Nanobody design against an Hpt domain-containing protein

The target is an Hpt domain-containing protein from a Calditrichota bacterium, possibly just one domain of it: MGEVLNREELMARVDNDLELLGELIELYREDAPELLEQVRKAIEEHHGPNLKHYAHTLKGAVGNFCAQRAYELAYKLEKAGAENDFSTAAQDYQALVEELQRVEQALDGLASECAAGSSV

The starting nanobody, numbered sequentially along its chain, is: QVQLQESGGGLVQAGGSLRLSCTVSGRPLGAIAFGWFRQAAGKGREFVAAMRKLSGVTYHTDSVKGRFTISKDSAKNTMYLQMNSLKPEDTAVYYCAHSDEFFGLDLPENYGNWGQGTQVTVSS

Predicted complex (target, then binder):
Amino acid sequence: MGEVLNREELMARVDNDLELLGELIELYREDAPELLEQVRKAIEEHHGPNLKHYAHTLKGAVGNFCAQRAYELAYKLEKAGAENDFSTAAQDYQALVEELQRVEQALDGLASECAAGSSV
Amino acid sequence: QVQLQESGGGLVQAGGSLRLSCTVSGRPLGAIAFGWFRQAAGKGREFVAAMRKLSGVTYHTDSVKGRFTISKDSAKNTMYLQMNSLKPEDTAVYYCAHSDEFFGLDLPENYGNWGQGTQVTVSS
């Protein structure tokens, strides 16, 4: 069973800065629903430049959390947009949606830790 | 679709000041930070300053510390670069951009959307 996000790598990358981690979680949750909708629209419209752009943004967002599978799926969609090759885009999008649900559950746990740890 | 639009460039004497503006139209989805870069003739893009979107924490390259100040007006969706004590070596095209990564805010490749640039020319 693979991890949804690599907690050890994430904590090392933020140098155990729970305030920074909390900021990243808040920013992600503010933007993620619209990012995913823009990816869906770009696929529906066969809009290569938009698919590349929004998938790239989502890739960066989940990469900040060391969420490797979500990152790989977003990267696959980014490449699809860059190449105007939509042959697997709908399937990859659905897999990404499912993985992002798992990411959200993992972020719930981390957000609880950020609140507890940052209440000095 | 998000567009970044710089303004406020121009010709100024050494020692003078300019304030650059970067107006963001649309919602800059995924943005973690905003940054200013500059490109002198024949050179690559050089990091100038960045600001984290939520906390407002700022970063400046050493050569502009004390002279340049990055700031924002969230109500106007506008980021500013106040440039004081300008020197001829500050002459460049200045670009604003937003980043969706929190690593390497001084690296242009970590910025996903760029403005068109505005020319700043500092004469001696």
């Amino acid at each position: 069973m693979g991890e949804v996000l690599n907690r050890e790598e994430l904590m090392a990358r933020v140098d155990n800065d729970l305030e920074l981690l909390g900021e990243l979680i808040e920013l992600y949750r503010e933007d993620a629903p619209e990012l995913l909708e823009q990816v869906r629209k770009a696929i529906e419209e066969h809009h290569g430049p938009n698919l590349k752009h929004y998938a790239h943004t989502l890739k960066g967002a989940v990469g900040n959390f060391c969420a490797q599978r979500a990152y790989e799926l977003a990267y696959k969609l980014e490449k699809a947009g860059a190449e105007n090759d939509f042959s697997t885009a709908a399937q990859d999008y659905q897999a990404l949606v499912e993985e992002l649900q798992r990411v959200e559950q993992a972020l719930d746990g981390l957000a609880s830790e950020c609140a507890a740890g940052s209440s000095v | 679709q998000v567009q970044l639009q710089e303004s406020g460039g121009g010709l100024v004497q050494a020692g003078g000041s300019l304030r650059l503006s970067c107006t963001v139209s649309g919602r800059p989805l995924g943005a973690i930070a905003f940054g200013w870069f500059r490109q002198a003739a024949g050179k690559g893009r050089e990091f100038v300053a960045a600001m984290r979107k939520l906390s407002g924490v700022t970063y400046h390259t050493d050569s502009v510390k004390g002279r340049f100040t990055i700031s924002k007006d969230s109500a106007k969706n506008t980021m500013y670069l106040q440039m004081n004590s300008l020197k001829p070596e500050d002459t460049a095209v200045y670009y604003c951009a937003h980043s969706d990564e929190f690593f390497g805010l001084d690296l242009p490749e970590n910025y996903g959307n760029w403005g068109q640039g505005t020319q700043v020319t500092v004469s001696s």

All structures and binding outcomes here are computed predictions, not measurements.

Trial 1. Problem: Ala31, in the nanobody's CDR1, only grazes the target's Leu27 and Asp31. What does Ala31Glu do? Solution: The variant ranks far lower than the starting design, which remains the incumbent. No reliable binding pose emerges. A likely reason is that glutamate brings a long, negatively charged side chain close to the target's acidic Asp31.

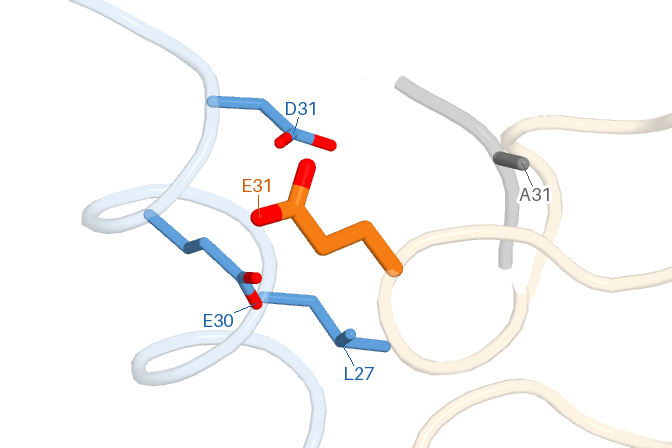
Ala31Glu is laid onto the earlier design's pose near target Leu27, Glu30 and Asp31, with the old side chain gray, the new one orange and target residues blue. Only one of the repeated predictions is pictured each time, with dashes for its possible hydrogen bonds; the text goes by what most predictions agree on, which may be fewer bonds.

Trial 2. Problem: Ser55, in CDR2, hydrogen-bonds to target Glu23, including through its own backbone. How does Ser55Asn compare? Solution: Predicted affinity falls, and the incumbent stays. The variant's placement on the target is uncertain. Asparagine can also form hydrogen bonds, but its larger amide may not fit the geometry that suits serine's short hydroxyl.

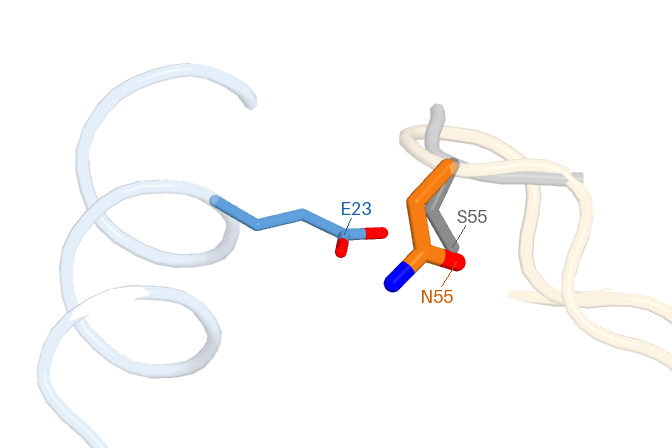
Ser55Asn is laid onto the earlier design's pose beside target Glu23.

Trial 3. Problem: Leu29, in CDR1, rests against the target's helical residues Asp31, Glu34 and Leu35. What follows from Leu29Ala? Solution: Predicted affinity falls sharply, so the edit is dropped. The variant has no dependable pose. A methyl group probably covers too little of target Leu35 and the carbon portions of the neighboring acidic side chains.

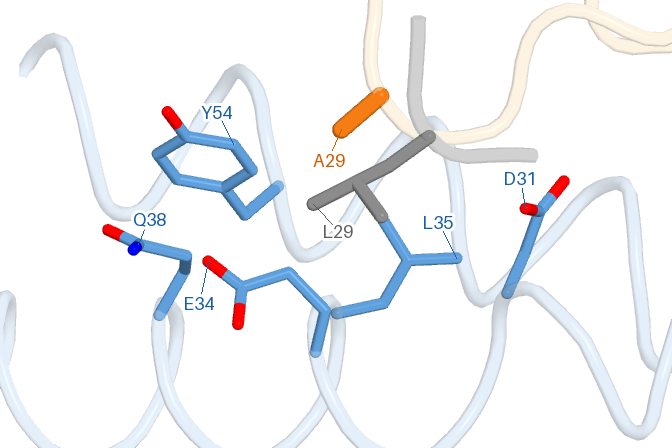
Leu29Ala is shown with target Asp31, Glu34, Leu35, Gln38 and Tyr54.

Trial 4. Problem: The incumbent's Ala31 lies at the edge of contact with target Leu27 and Asp31. How does Ala31Gln fare? Solution: It ranks far lower and is discarded, again without a trustworthy pose. Glutamine is shaped like glutamate but neutral, so charge alone cannot explain both results. This position may tolerate long, polar side chains poorly.

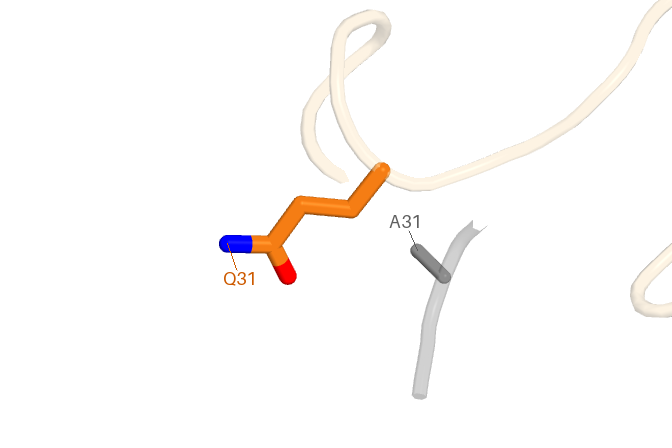
Ala31Gln is shown, with no target residue close enough to be drawn.

Trial 5. Problem: The binder's Leu29 lies against target Asp31, Glu34 and Leu35. What is the effect of Leu29Phe? Solution: Predicted affinity rises, and this variant becomes the incumbent. Phe29 keeps those partners and also reaches target Tyr54, suggesting that the broad ring fills this patch more fully. The binder's CDR3 shifts as well: Phe102 gains target Arg13, Phe103 trades Arg13 for Leu20, and Asp100 loses its backbone hydrogen bond to target Asn64.

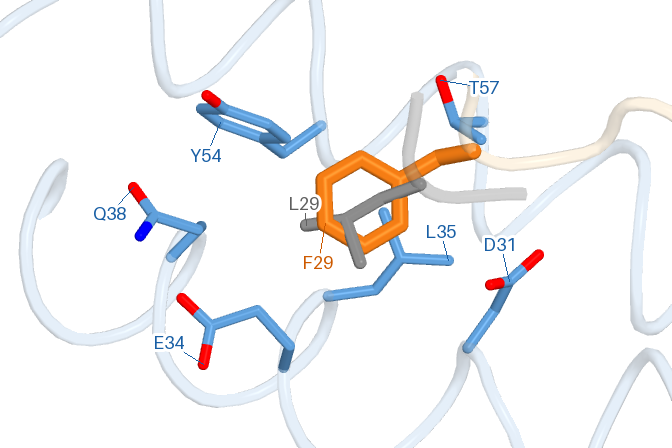
Leu29Phe is shown among target Asp31, Glu34, Leu35, Gln38, Tyr54 and Thr57.

Trial 6. Problem: In CDR2, Lys53 leans on target Leu27, and Ser55 hydrogen-bonds to target Glu23. What happens with Lys53His and Ser55Tyr together? Solution: The pair ranks far lower, and neither edit is kept. No convincing pose is found. Histidine gives up most of lysine's positive charge near an acidic helix, and tyrosine may crowd Glu23, but this trial cannot separate their effects.

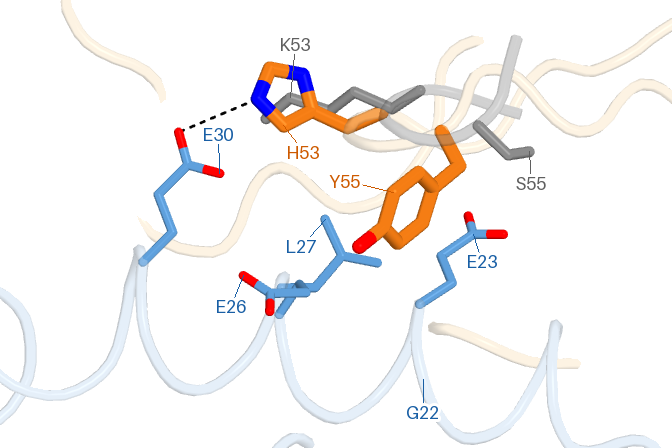
Lys53His and Ser55Tyr are shown with target Gly22, Glu23, Glu26, Leu27 and Glu30.

Trial 7. Problem: The binder's Ala31 now just brushes target Leu27. Where does Ala31Val rank? Solution: It ranks higher, giving a new incumbent that carries Phe29 and Val31. Valine only skims target Leu27 and Asp31, while the binder's Ile32 loses contact with Leu27, so the contacts do not explain the gain. A compact, branched, nonpolar side chain may steady the loop in a way that glutamate and glutamine cannot.

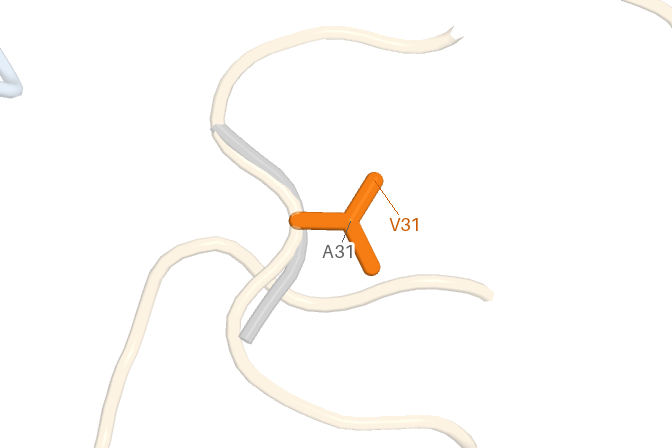
Ala31Val is shown, with no target residue near enough to appear.

Trial 8. Problem: Phe103, in CDR3, now sits against target Val14, Asp15 and Leu20. What does Phe103Leu change? Solution: Predicted affinity holds about level, and the incumbent stays. Leu103 makes only a glancing contact with target Arg13, while the binder's Ile32 regains target Leu27. Either the ring's packing contributes little, or the restored contact offsets its loss.

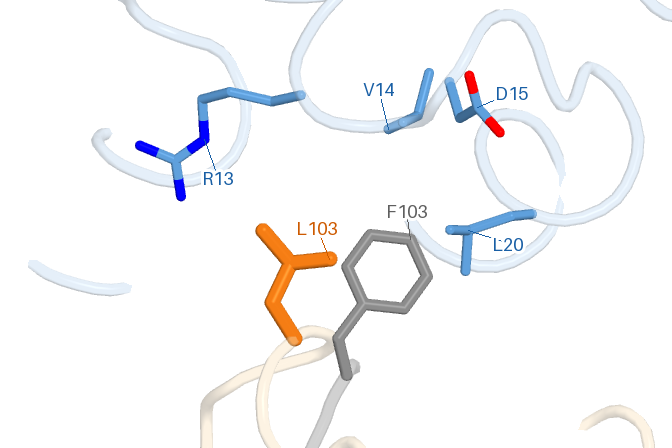
Phe103Leu is shown near target Arg13, Val14, Asp15 and Leu20.

Trial 9. Problem: Gly30, in CDR1, forms a hydrogen bond from its backbone to target Asp31. What comes of Gly30Pro? Solution: The variant ranks far lower and is set aside. Its pose cannot be assigned with confidence. Proline has no backbone NH to donate and restricts the loop's shape, either of which could break the link to Asp31.

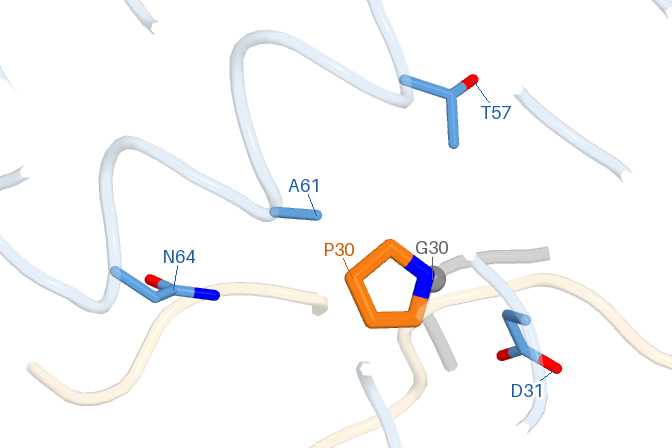
Gly30Pro is shown with target Asp31, Thr57, Ala61 and Asn64.

Trial 10. Problem: The incumbent's Gly30 still makes that backbone bond to target Asp31. How does Gly30Asn perform? Solution: It ranks about the same, so the incumbent is unchanged. Asn30 preserves the bond, adds another to the backbone of target Thr57, and contacts target Ala61. The binder's Phe29 also reaches Thr57. The added contacts bring no clear gain, perhaps because burying a polar amide costs about as much as they return.

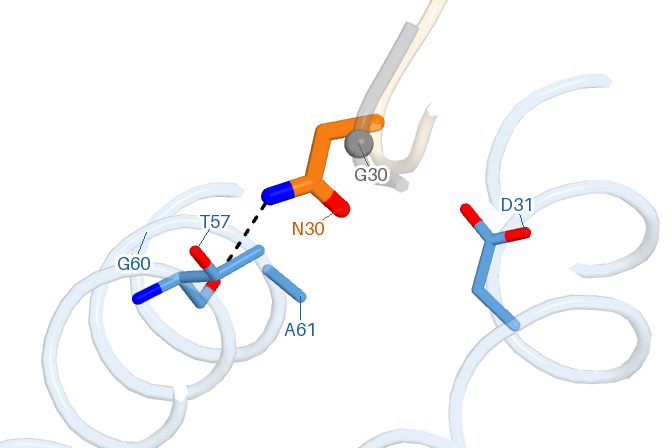
Gly30Asn is shown with target Asp31, Thr57, Gly60 and Ala61.

Trial 11. Problem: Ile32, in CDR1, touches target Leu24. Arg52, in CDR2, lies along target Leu20 and Glu23 and forms a salt bridge with the latter. What do Ile32Glu and Arg52His do together? Solution: Predicted affinity falls steeply, and both edits are dropped. No reliable pose remains. Placing a charge against leucine could be costly, as could losing the salt bridge, but neither edit is tested alone.

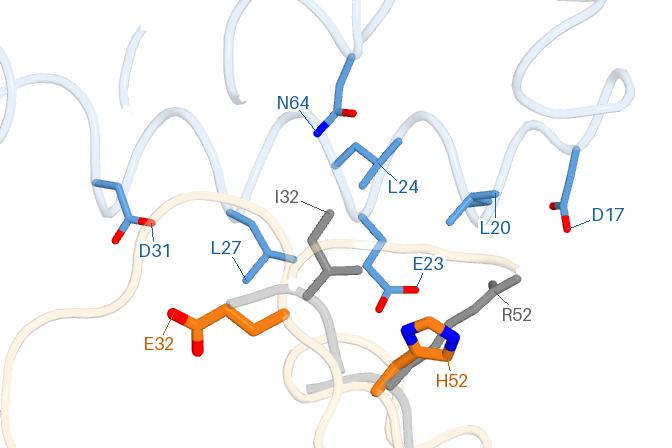
Ile32Glu and Arg52His are laid onto the earlier design's pose near target Leu20, Glu23, Leu24 and Leu27.

Trial 12. Problem: In CDR1, Arg27 forms a salt bridge with target Asp31 and a hydrogen bond to the backbone of target Glu30. The backbone of Gly30 also bonds to that aspartate. How do Arg27Ser and Gly30Pro fare as a pair? Solution: They rank far lower, leaving the incumbent in place. The pose is again unresolved. Serine cannot form a salt bridge, but Gly30Pro alone causes a large drop, so the cost of losing Arg27 is unknown.

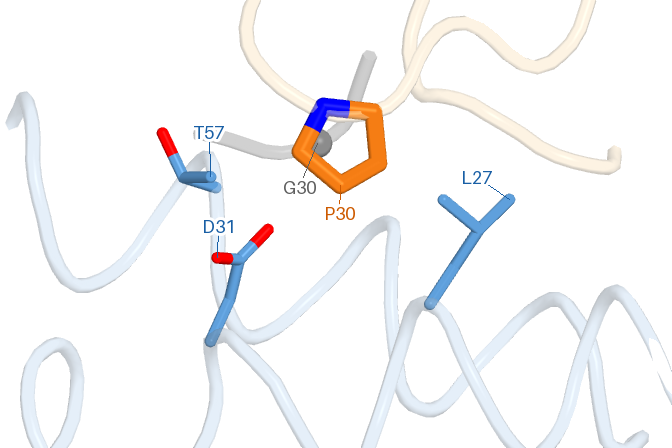
Gly30Pro is shown with target Leu27, Asp31 and Thr57.

Trial 13. Problem: The binder's Phe103 covers target Val14, Asp15 and Leu20. What is the result of Phe103His? Solution: Predicted affinity is essentially unchanged, and Phe103 is retained. Histidine exchanges that packing for a hydrogen bond to target Asp15. With leucine also tolerated, the position seems to accept varied chemistry.

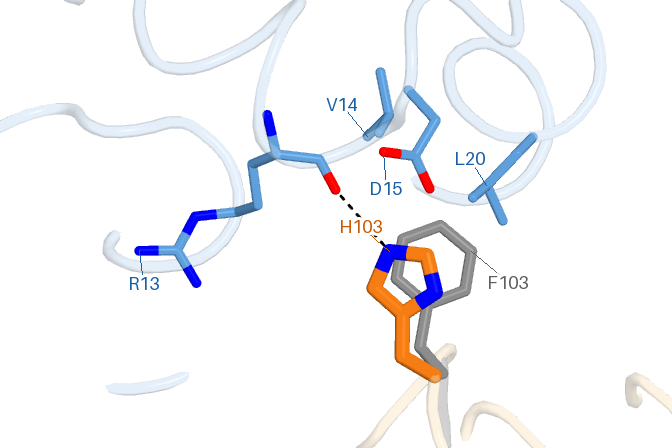
Phe103His is shown near target Arg13, Val14, Asp15 and Leu20.

Trial 14. Problem: Leu54, in CDR2, rests on target Glu23, Glu26 and Leu27, while Gly30 bonds through its backbone to target Asp31. What happens when Gly30Asn and Leu54Tyr are combined? Solution: The variant ranks higher and becomes the incumbent, with both edits. Asn30 keeps the backbone bond. Tyr54 retains leucine's partners and extends to target Glu30, both packing against it and hydrogen-bonding to it. Elsewhere in the binder, Arg27 gains a salt bridge to target Glu34, Phe29 reaches target Thr57, and Ile32 moves from target Leu24 to Leu27. Lys53 loses target Leu27, and Phe102 loses target Arg13. Since Gly30Asn alone makes little difference, tyrosine is the likelier source of the gain, though the edits may cooperate.

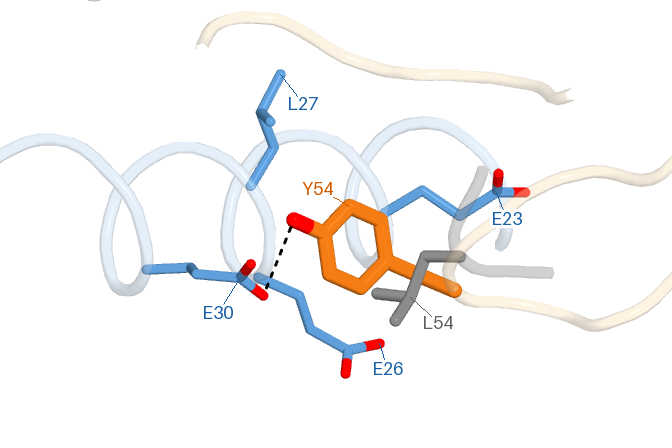
Leu54Tyr is shown against target Glu23, Glu26, Leu27 and Glu30.

Trial 15. Problem: The binder's Phe29 spans target Asp31, Glu34, Leu35, Tyr54 and Thr57. What does Phe29Asn do? Solution: Predicted affinity falls a long way, and the incumbent stands. The variant lacks a credible pose. Like alanine, the small, polar asparagine probably supplies too little nonpolar surface for this patch.

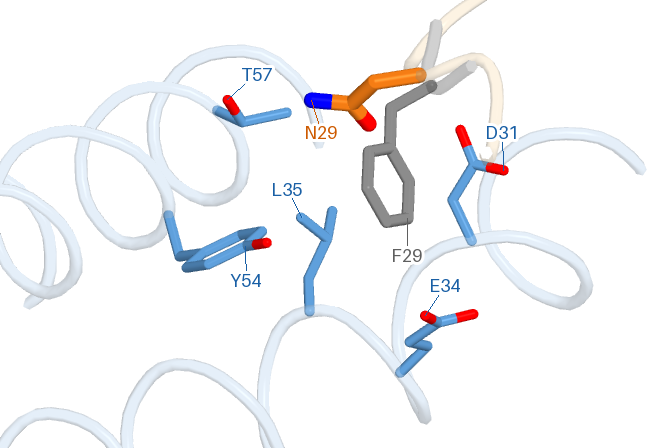
Phe29Asn is laid onto the earlier design's pose near target Asp31, Glu34, Leu35, Tyr54 and Thr57.

The best design overall comes from trial 14 and carries Leu29Phe, Gly30Asn, Ala31Val and Leu54Tyr. It ranks far higher than the start, and its interface is predicted with confidence: QVQLQESGGGLVQAGGSLRLSCTVSGRPFNVIAFGWFRQAAGKGREFVAAMRKYSGVTYHTDSVKGRFTISKDSAKNTMYLQMNSLKPEDTAVYYCAHSDEFFGLDLPENYGNWGQGTQVTVSS

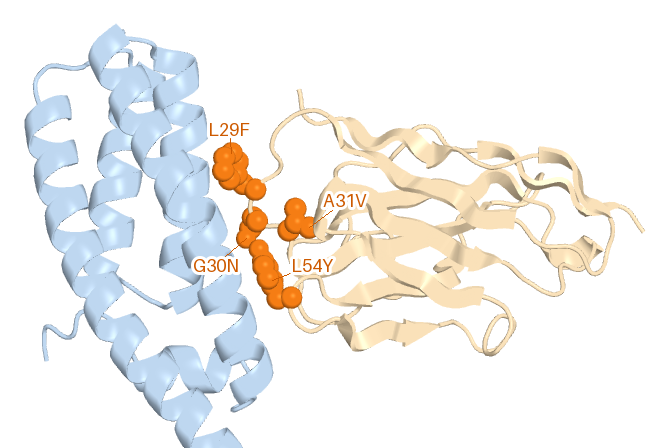
The whole final complex is shown with the target pale blue, the binder pale orange and the side chains that differ from the start as orange spheres.

For this target, the predictions favor nonpolar packing against its helices, bordered by partners for its acidic residues. In CDR1, they favor a large hydrophobic side chain at binder position 29, with phenylalanine the best tried, against target Leu35 and Tyr54. Position 30 suits glycine or asparagine, which preserve the backbone bond to target Asp31, and position 31 suits compact, nonpolar valine. In CDR2, the favored combination includes Tyr54, lying across target Glu23, Glu26, Leu27 and Glu30, while serine outranks asparagine at position 55.

The final model also pairs binder Arg27 with target Asp31 and Glu34, Arg52 with target Glu23, and Lys53 with target Glu30. Binder Ile32 covers target Leu27, and Phe102 covers target Leu20 and Leu24. These positive and nonpolar side chains are reasonable to keep, although no trial isolates their contributions. Binder position 103 appears permissive. The predictions disfavor small or polar residues at binder position 29, proline at 30, and long polar or acidic side chains at 31.